# Side-chain swaps in a nanobody against a Gnk2-homologous domain

The nanobody covered a mostly helical surface on a Gnk2-homologous domain-containing protein from Fagales. Two helical stretches and nearby loop residues presented hydrophobic side chains among charged and polar ones. All structures and binding effects here came from computation rather than experiment.

Target, possibly one domain of the protein: MLNMQNVSEPTIFNQKTRELLSQLAKDASFTTKKYAAGELELGNSIKLYGLAQCTWDLSTIKCLQCLDDAIGQLPSCCDGKEGGRVVGGSCNIRYEIYPFVSA

Starting nanobody: QVQLQESGGGLVQAGGSLRLSCAASGNGHPFNAYGWYRQAPGKEREFVAGIIGRRTDYADSVKGRFTISRDNAKNTVYLQMNSLKPEDTAVYYCAAYRFLRSRIYWGQGTQVTVSS

In silico complex, binder last:
Amino acid sequence: MLNMQNVSEPTIFNQKTRELLSQLAKDASFTTKKYAAGELELGNSIKLYGLAQCTWDLSTIKCLQCLDDAIGQLPSCCDGKEGGRVVGGSCNIRYEIYPFVSA
Amino acid sequence: QVQLQESGGGLVQAGGSLRLSCAASGNGHPFNAYGWYRQAPGKEREFVAGIIGRRTDYADSVKGRFTISRDNAKNTVYLQMNSLKPEDTAVYYCAAYRFLRSRIYWGQGTQVTVSS
Repeated sequence: MLNMQNVSEPTIFNQKTRELLSQLAKDASFTTKKYAAGELELGNSIKLYGLAQCTWDLSTIKCLQCLDDAIGQLPSCCDGKEGGRVVGGSCNIRYEIYPFVSA
Repeated sequence: QVQLQESGGGLVQAGGSLRLSCAASGNGHPFNAYGWYRQAPGKEREFVAGIIGRRTDYADSVKGRFTISRDNAKNTVYLQMNSLKPEDTAVYYCAAYRFLRSRIYWGQGTQVTVSS
């Protein structure tokens, strides 16, 4: 059973974080709003929540590039942490183990 | 060495159709996403259509007239252009993106000219 609050399983947590954010990067890039939010079950009634967003002027492929680059920076800022945010020049990603998207 | 080669451009009358192809060649891993961009003389390169998996997106100016598709077995992406207008005249560029590389690969372009 996966314990997402402890760094004893940071490899699995990081893997799930990249999975969620990569899916959101695809979703955000291929919408007019350039925005996607979603969640992923981690087990034991714990969820991972994610956000991917580009500025509206970024084309589909350039938005995908920006978000993918931001995801690639997670190991240096956020390895094994329960939440994090990476801000690029025209895009950003965020993840938390609690809901953080408000209307 | 990865190369993208566009083909299928040419001269066509308004209301006509063309199908562009972009073949990816070279010794590399498959691309995750493809796009078509175009550039008219004196203007910036603009997005036309993109595809990743089964998901597609189109610029408003071409929606309903152009269709992007891909053939994974041939590493080829297509742009079917119907109901062409003189404002569609441009050099059309294929773009390809591979995750974790942070680089967009571009083709050399193919000219599309729509006469009235």

Numbering runs sequentially along each chain, without an antibody scheme. Each mutant was built on and compared with the reference, meaning the best design up to then.

## 1. A33G + S102K + I104M

This mutant ranked far lower than the start. In the nanobody's CDR3, Ile104 had rested against target Ile61, Lys62 and Gln65, while Ser102 and CDR1's Ala33 only grazed the surface. No reliable binding pose emerged, so the loss could not be traced to one swap.

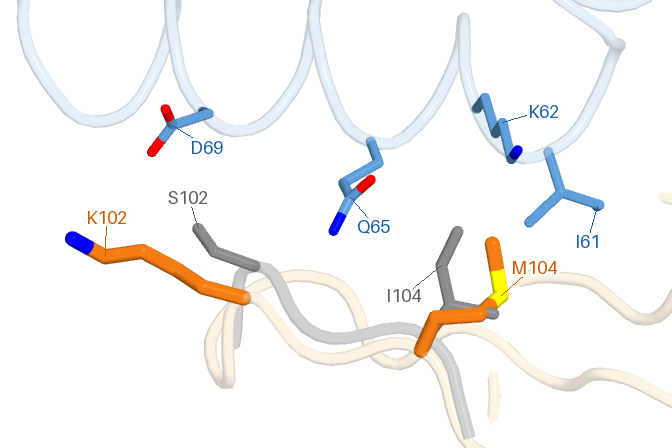
I104M and S102K overlaid on the earlier pose near target Ile61, Lys62, Gln65 and Asp69, with old side chains gray, new ones orange and target residues blue. Dashes in these pictures mark polar contacts in a single prediction; only those that persist from model to model count as bonds in the text.

## 2. D57Y + S102V

The pair was expected to hurt badly, and the complex could not be modelled with confidence. CDR2's Asp57 had lain against target Phe30, formed a salt bridge with Lys34 and hydrogen-bonded to Thr60. Tyrosine cannot supply that negative charge, a plausible cost, although Ser102 changed too.

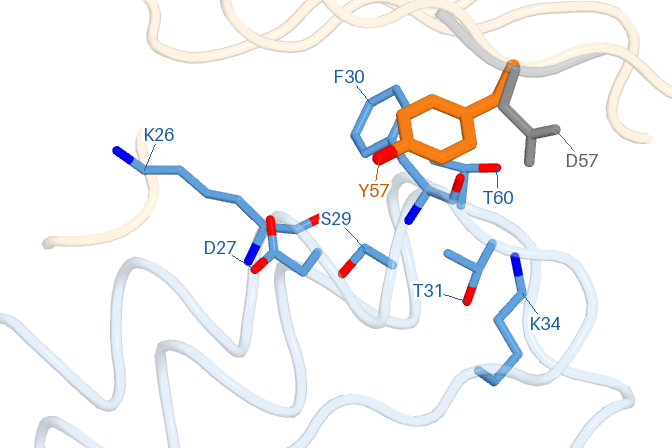
D57Y overlaid on the earlier pose near target Phe30, Lys34 and Thr60.

## 3. I51F + L100M + R101K

These swaps also ranked much lower, leaving the pose uncertain. The nanobody's Leu100 had bonded to target Asp68 through its backbone, which methionine shares, and Ile51 and Arg101 had made only glancing contact. The old contacts did not explain the drop.

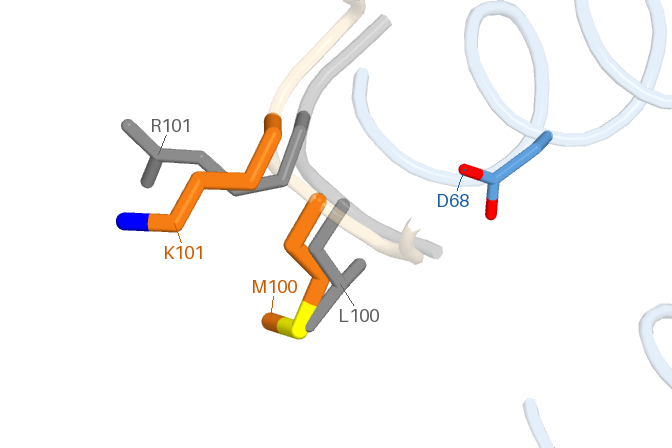
L100M and R101K overlaid on the earlier pose beside target Asp68.

## 4. I52L

I52L ranked higher and became the reference. In CDR2, leucine kept isoleucine's contacts with target Lys26 and Phe30 and also reached Leu64. Moving the branch one carbon outward probably suited this hydrophobic patch better. The nanobody's Arg55 also traded packing against target Asp27 for packing against Lys26, while keeping its salt bridge.

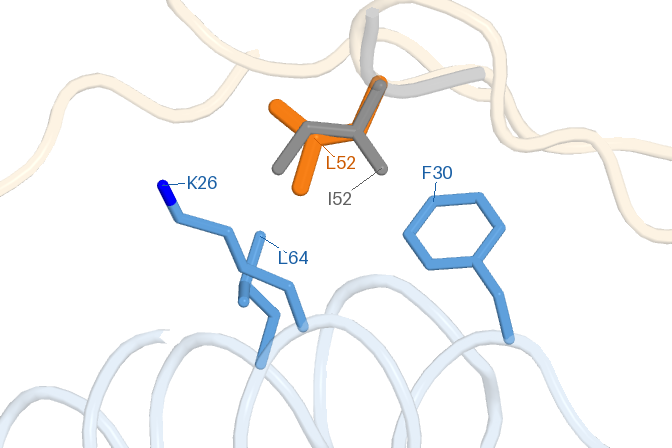
I52L with target Lys26, Phe30 and Leu64.

## 5. R98E + F99L + R101T

This CDR3 mutant ranked far below the reference and gave no dependable pose. Only Phe99 had made steady contact, against target Lys26, Leu64 and Asp68. Shrinking it or removing two positive charges near an acidic surface might have mattered, but this mutant could not separate those ideas.

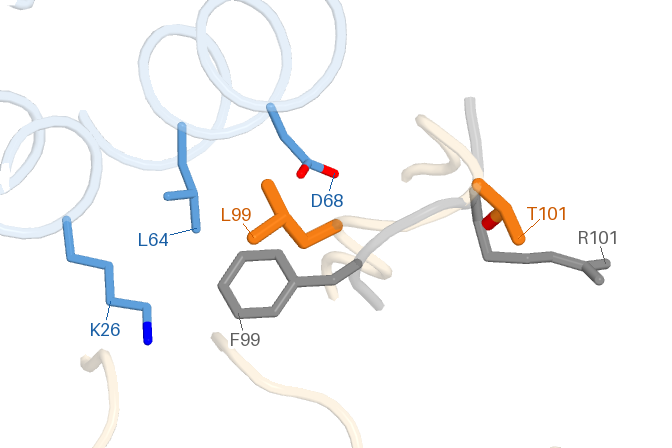
F99L and R101T overlaid on the earlier pose near target Lys26, Leu64 and Asp68.

## 6. A33G + Y97P

A large fall in rank followed these two swaps, and the binding mode was unresolved. CDR3's Tyr97 had covered target Leu64, Gln65 and Asp68, hydrogen-bonding to the last. Proline has little reach and constrains the backbone, whereas glycine at 33 loosens it, so either could have disturbed the loops.

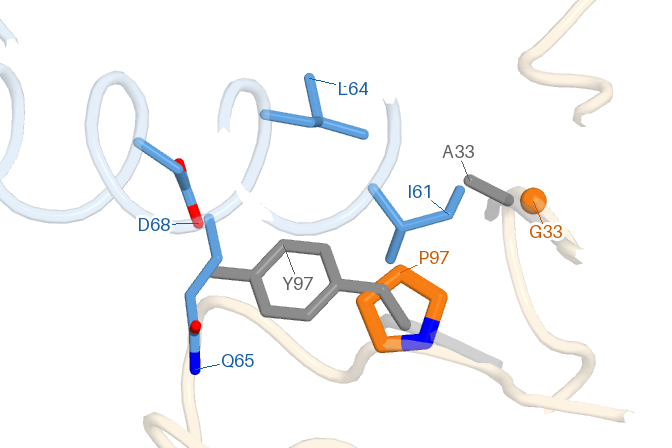
Y97P and A33G overlaid on the earlier pose near target Ile61, Leu64, Gln65 and Asp68.

## 7. Y97G + F99Y

The combination was expected to hurt severely. Glycine removed the side chain that had covered target Leu64 and Gln65, and tyrosine put a hydroxyl on the ring that had met Lys26 and Leu64. Without a trustworthy pose, lost packing remained only a suspicion.

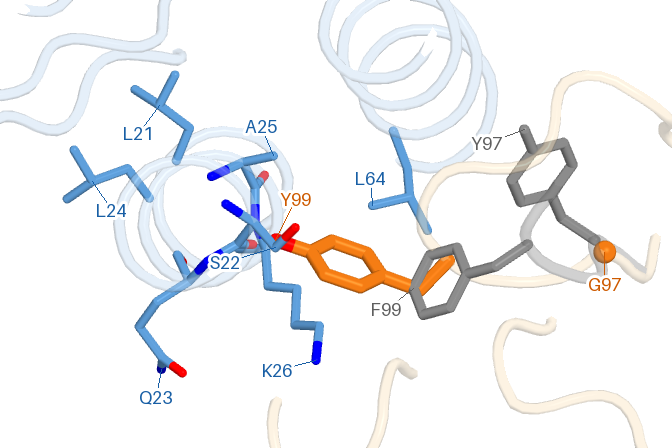
F99Y and Y97G overlaid on the earlier pose near target Ala25, Lys26 and Leu64.

## 8. I51L + Y97N + R103H

The mutant ranked far lower, with no convincing placement on the target. The nanobody's Ile51 and Arg103 had been marginal contacts. Short, polar asparagine was probably a poor substitute for Tyr97 against target Leu64, though the other swaps could have contributed.

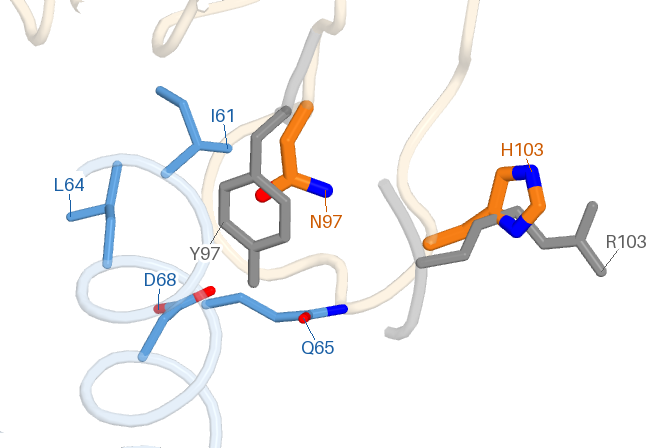
Y97N and R103H overlaid on the earlier pose near target Ile61, Leu64, Gln65 and Asp68.

## 9. T56I + Y97L

Together these were expected to help, and both were carried forward. The nanobody's Leu97 still lay against target Leu64 and Gln65 but gave up tyrosine's contacts with Asp68. Its Ser102 now hydrogen-bonded to Asp68 through both backbone and side chain, and to the backbone of target Asp69. A smaller hydrophobic residue may have let CDR3 settle differently.

In CDR2, Ile56 only brushed target Phe30, as threonine had, and Leu52 lost its contact with target Leu64. Neither swap was tested alone.

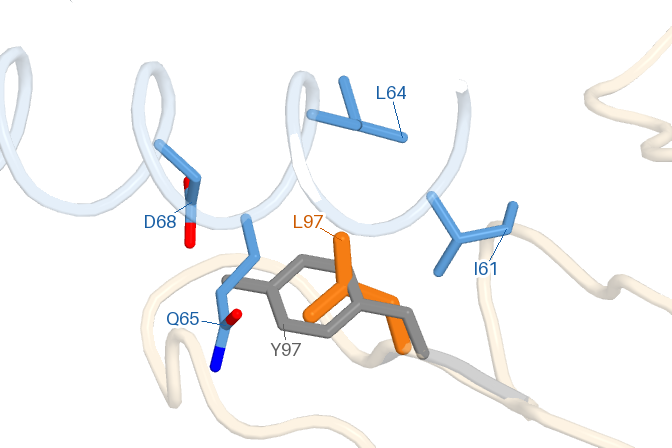
Y97L with target Ile61, Leu64, Gln65 and Asp68.

## 10. R55Q

R55Q ranked lower. Glutamine in CDR2 still met target Phe30 but lost arginine's salt bridge to Asp27 and its packing against Lys26. This single swap suggested that length and positive charge were useful here, and Arg55 stayed.

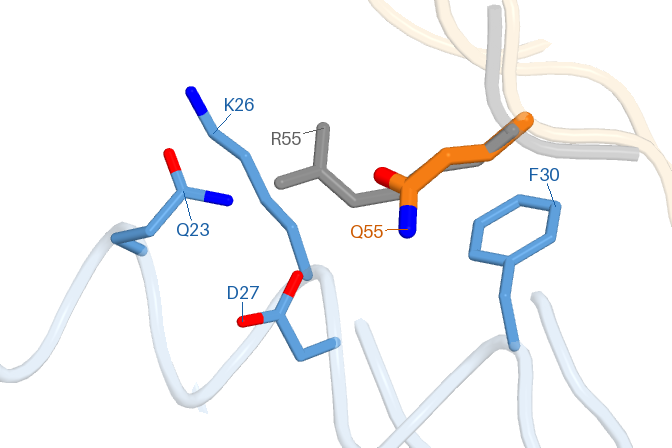
R55Q with target Gln23, Lys26, Asp27 and Phe30.

## 11. L100G

This swap left the ranking essentially unchanged, so Leu100 was retained. Glycine made the same backbone hydrogen bond to target Asp68, implying that the leucine side chain added little at this CDR3 position.

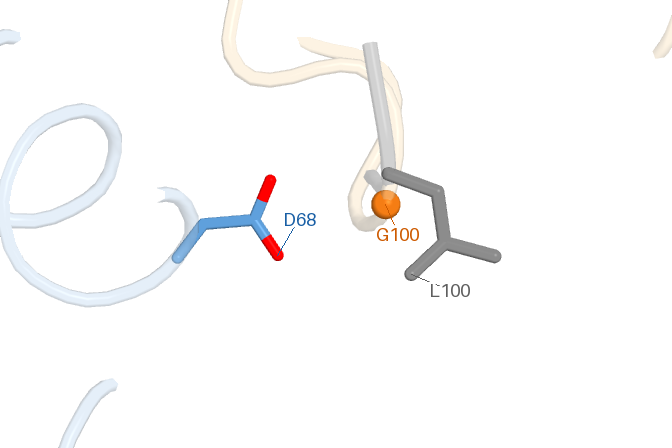
L100G beside target Asp68.

## 12. I51K + D57Y + R101F

The three swaps ranked far lower and yielded no credible pose. As in mutant 2, the nanobody lost the carboxylate that paired with target Lys34. Lysine also put a charge at position 51, which usually faces the nanobody's core, so folding could have suffered too. Arg101 had merely skimmed target Asp68.

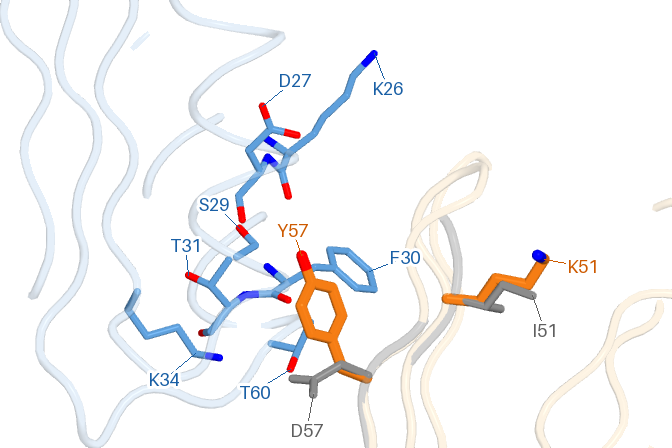
D57Y and I51K overlaid on the earlier pose near target Phe30, Lys34 and Thr60.

## 13. Y34V

Y34V ranked about level with the reference and was not kept. Tyrosine and valine at this CDR1 position both made only faint contact with target Ile61, consistent with a minor role at the interface.

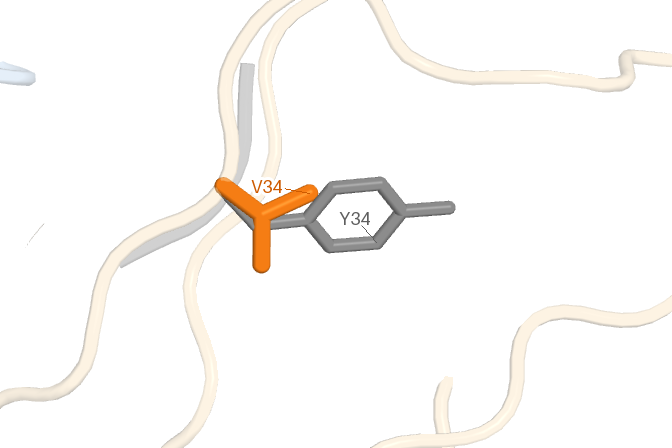
Y34V, with no target residue close enough to be drawn.

## 14. F99L + R101T + I104L

This mutant ranked higher and took over as the reference. In CDR3, Leu99 kept target Leu64 and Asp68 but lost Lys26, and Leu104 kept Lys62 and Gln65 but lost Ile61. Thr101 stayed peripheral. The contacts, which only diminished, did not explain the gain.

F99L and R101T had also appeared in mutant 5, casting suspicion on R98E there, though the surrounding sequence had since changed.

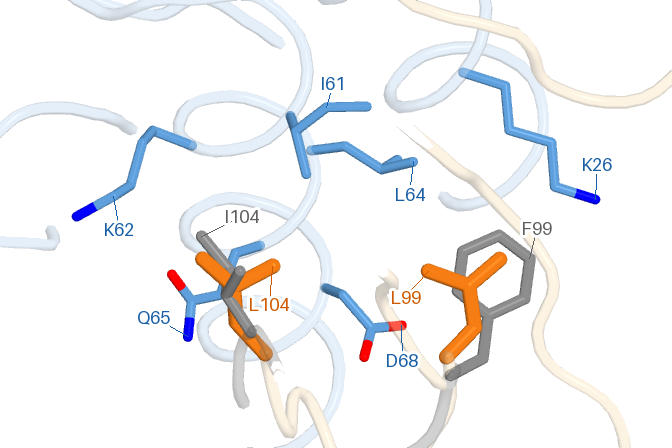
F99L and I104L with target Lys26, Ile61, Lys62, Leu64, Gln65 and Asp68.

## 15. L100T + T101N + L104F

These swaps were expected to hurt considerably. The nanobody's Thr100 and Asn101 made no lasting target contact, and Phe104 kept target Gln65 but lost Lys62. The backbone hydrogen bonds from CDR3 positions 100 and 102 to target Asp68 both disappeared. Since glycine had been tolerated at 100, a shifted loop seemed likelier than a need for leucine there.

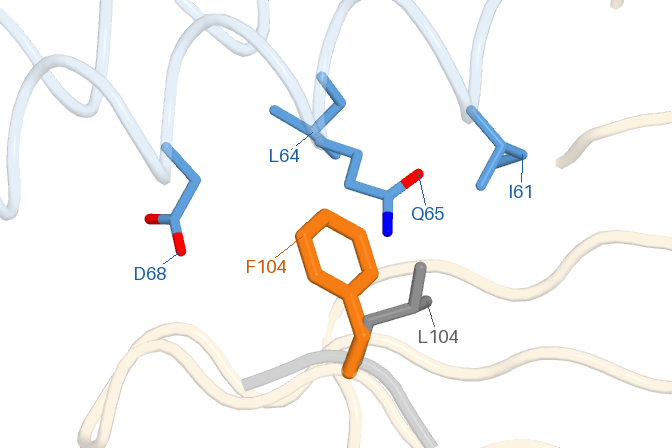
L104F near target Ile61, Leu64, Gln65 and Asp68, with the old binder overlaid on the new pose.

## 16. I51N + T101V + S102Y

The mutant ranked far beneath the reference, and its pose was unreliable. The nanobody's Ser102 had nestled against target Asp69, hydrogen-bonding to its backbone and to Gln65 and Asp68. Tyrosine was probably too bulky for that spot, although polar asparagine at 51 offered another explanation. Thr101 had hardly engaged the target.

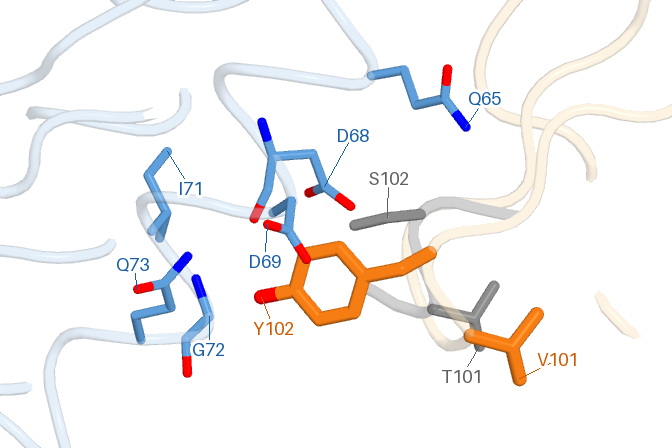
S102Y and T101V overlaid on the earlier pose near target Gln65, Asp68 and Asp69.

## The resulting design and the target's preferences

Mutant 14 was the best overall, carrying I52L + T56I + Y97L + F99L + R101T + I104L. It ranked far higher than the start, with a confidently predicted interface.

Final nanobody: QVQLQESGGGLVQAGGSLRLSCAASGNGHPFNAYGWYRQAPGKEREFVAGILGRRIDYADSVKGRFTISRDNAKNTVYLQMNSLKPEDTAVYYCAALRLLTSRLYWGQGTQVTVSS

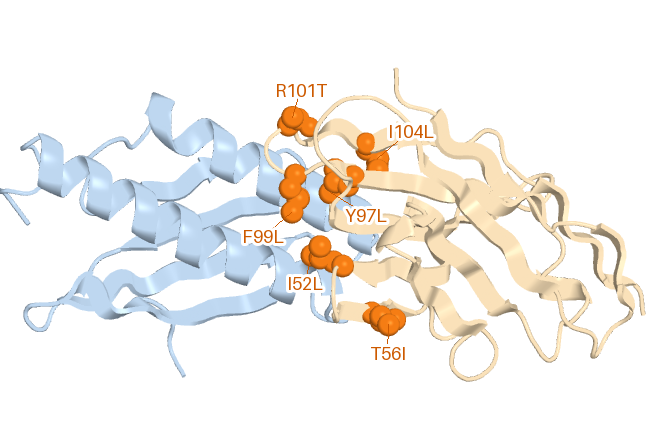
The final complex, with the target pale blue, the nanobody pale orange and side chains that differ from the start as orange spheres.

The predictions favored medium-sized hydrophobic side chains on the nanobody: Leu52 against target Lys26 and Phe30, Leu97 and Leu99 around target Leu64, and Leu104 against target Lys62 and Gln65. Of these, only Leu52 was tested alone. Framework Tyr37 and Phe47, never varied, covered target Ser59, Thr60 and Ile61.

They also favored complementary polar groups: the nanobody's Arg55 facing target Asp27, its Asp57 facing target Lys34 and Thr60, and a small Ser102 bonding to target Asp68 and Asp69. Position 100 contributed through its backbone, and position 34 tolerated a smaller side chain.

The clearest things to avoid were neutralizing Arg55 and disturbing CDR3's backbone bonds to target Asp68. Every mutant that replaced Ile51 or Ser102, carried A33G, D57Y or R98E, or put glycine, proline or asparagine at 97 also ranked far lower, but those swaps always came with others, so each is a tentative warning.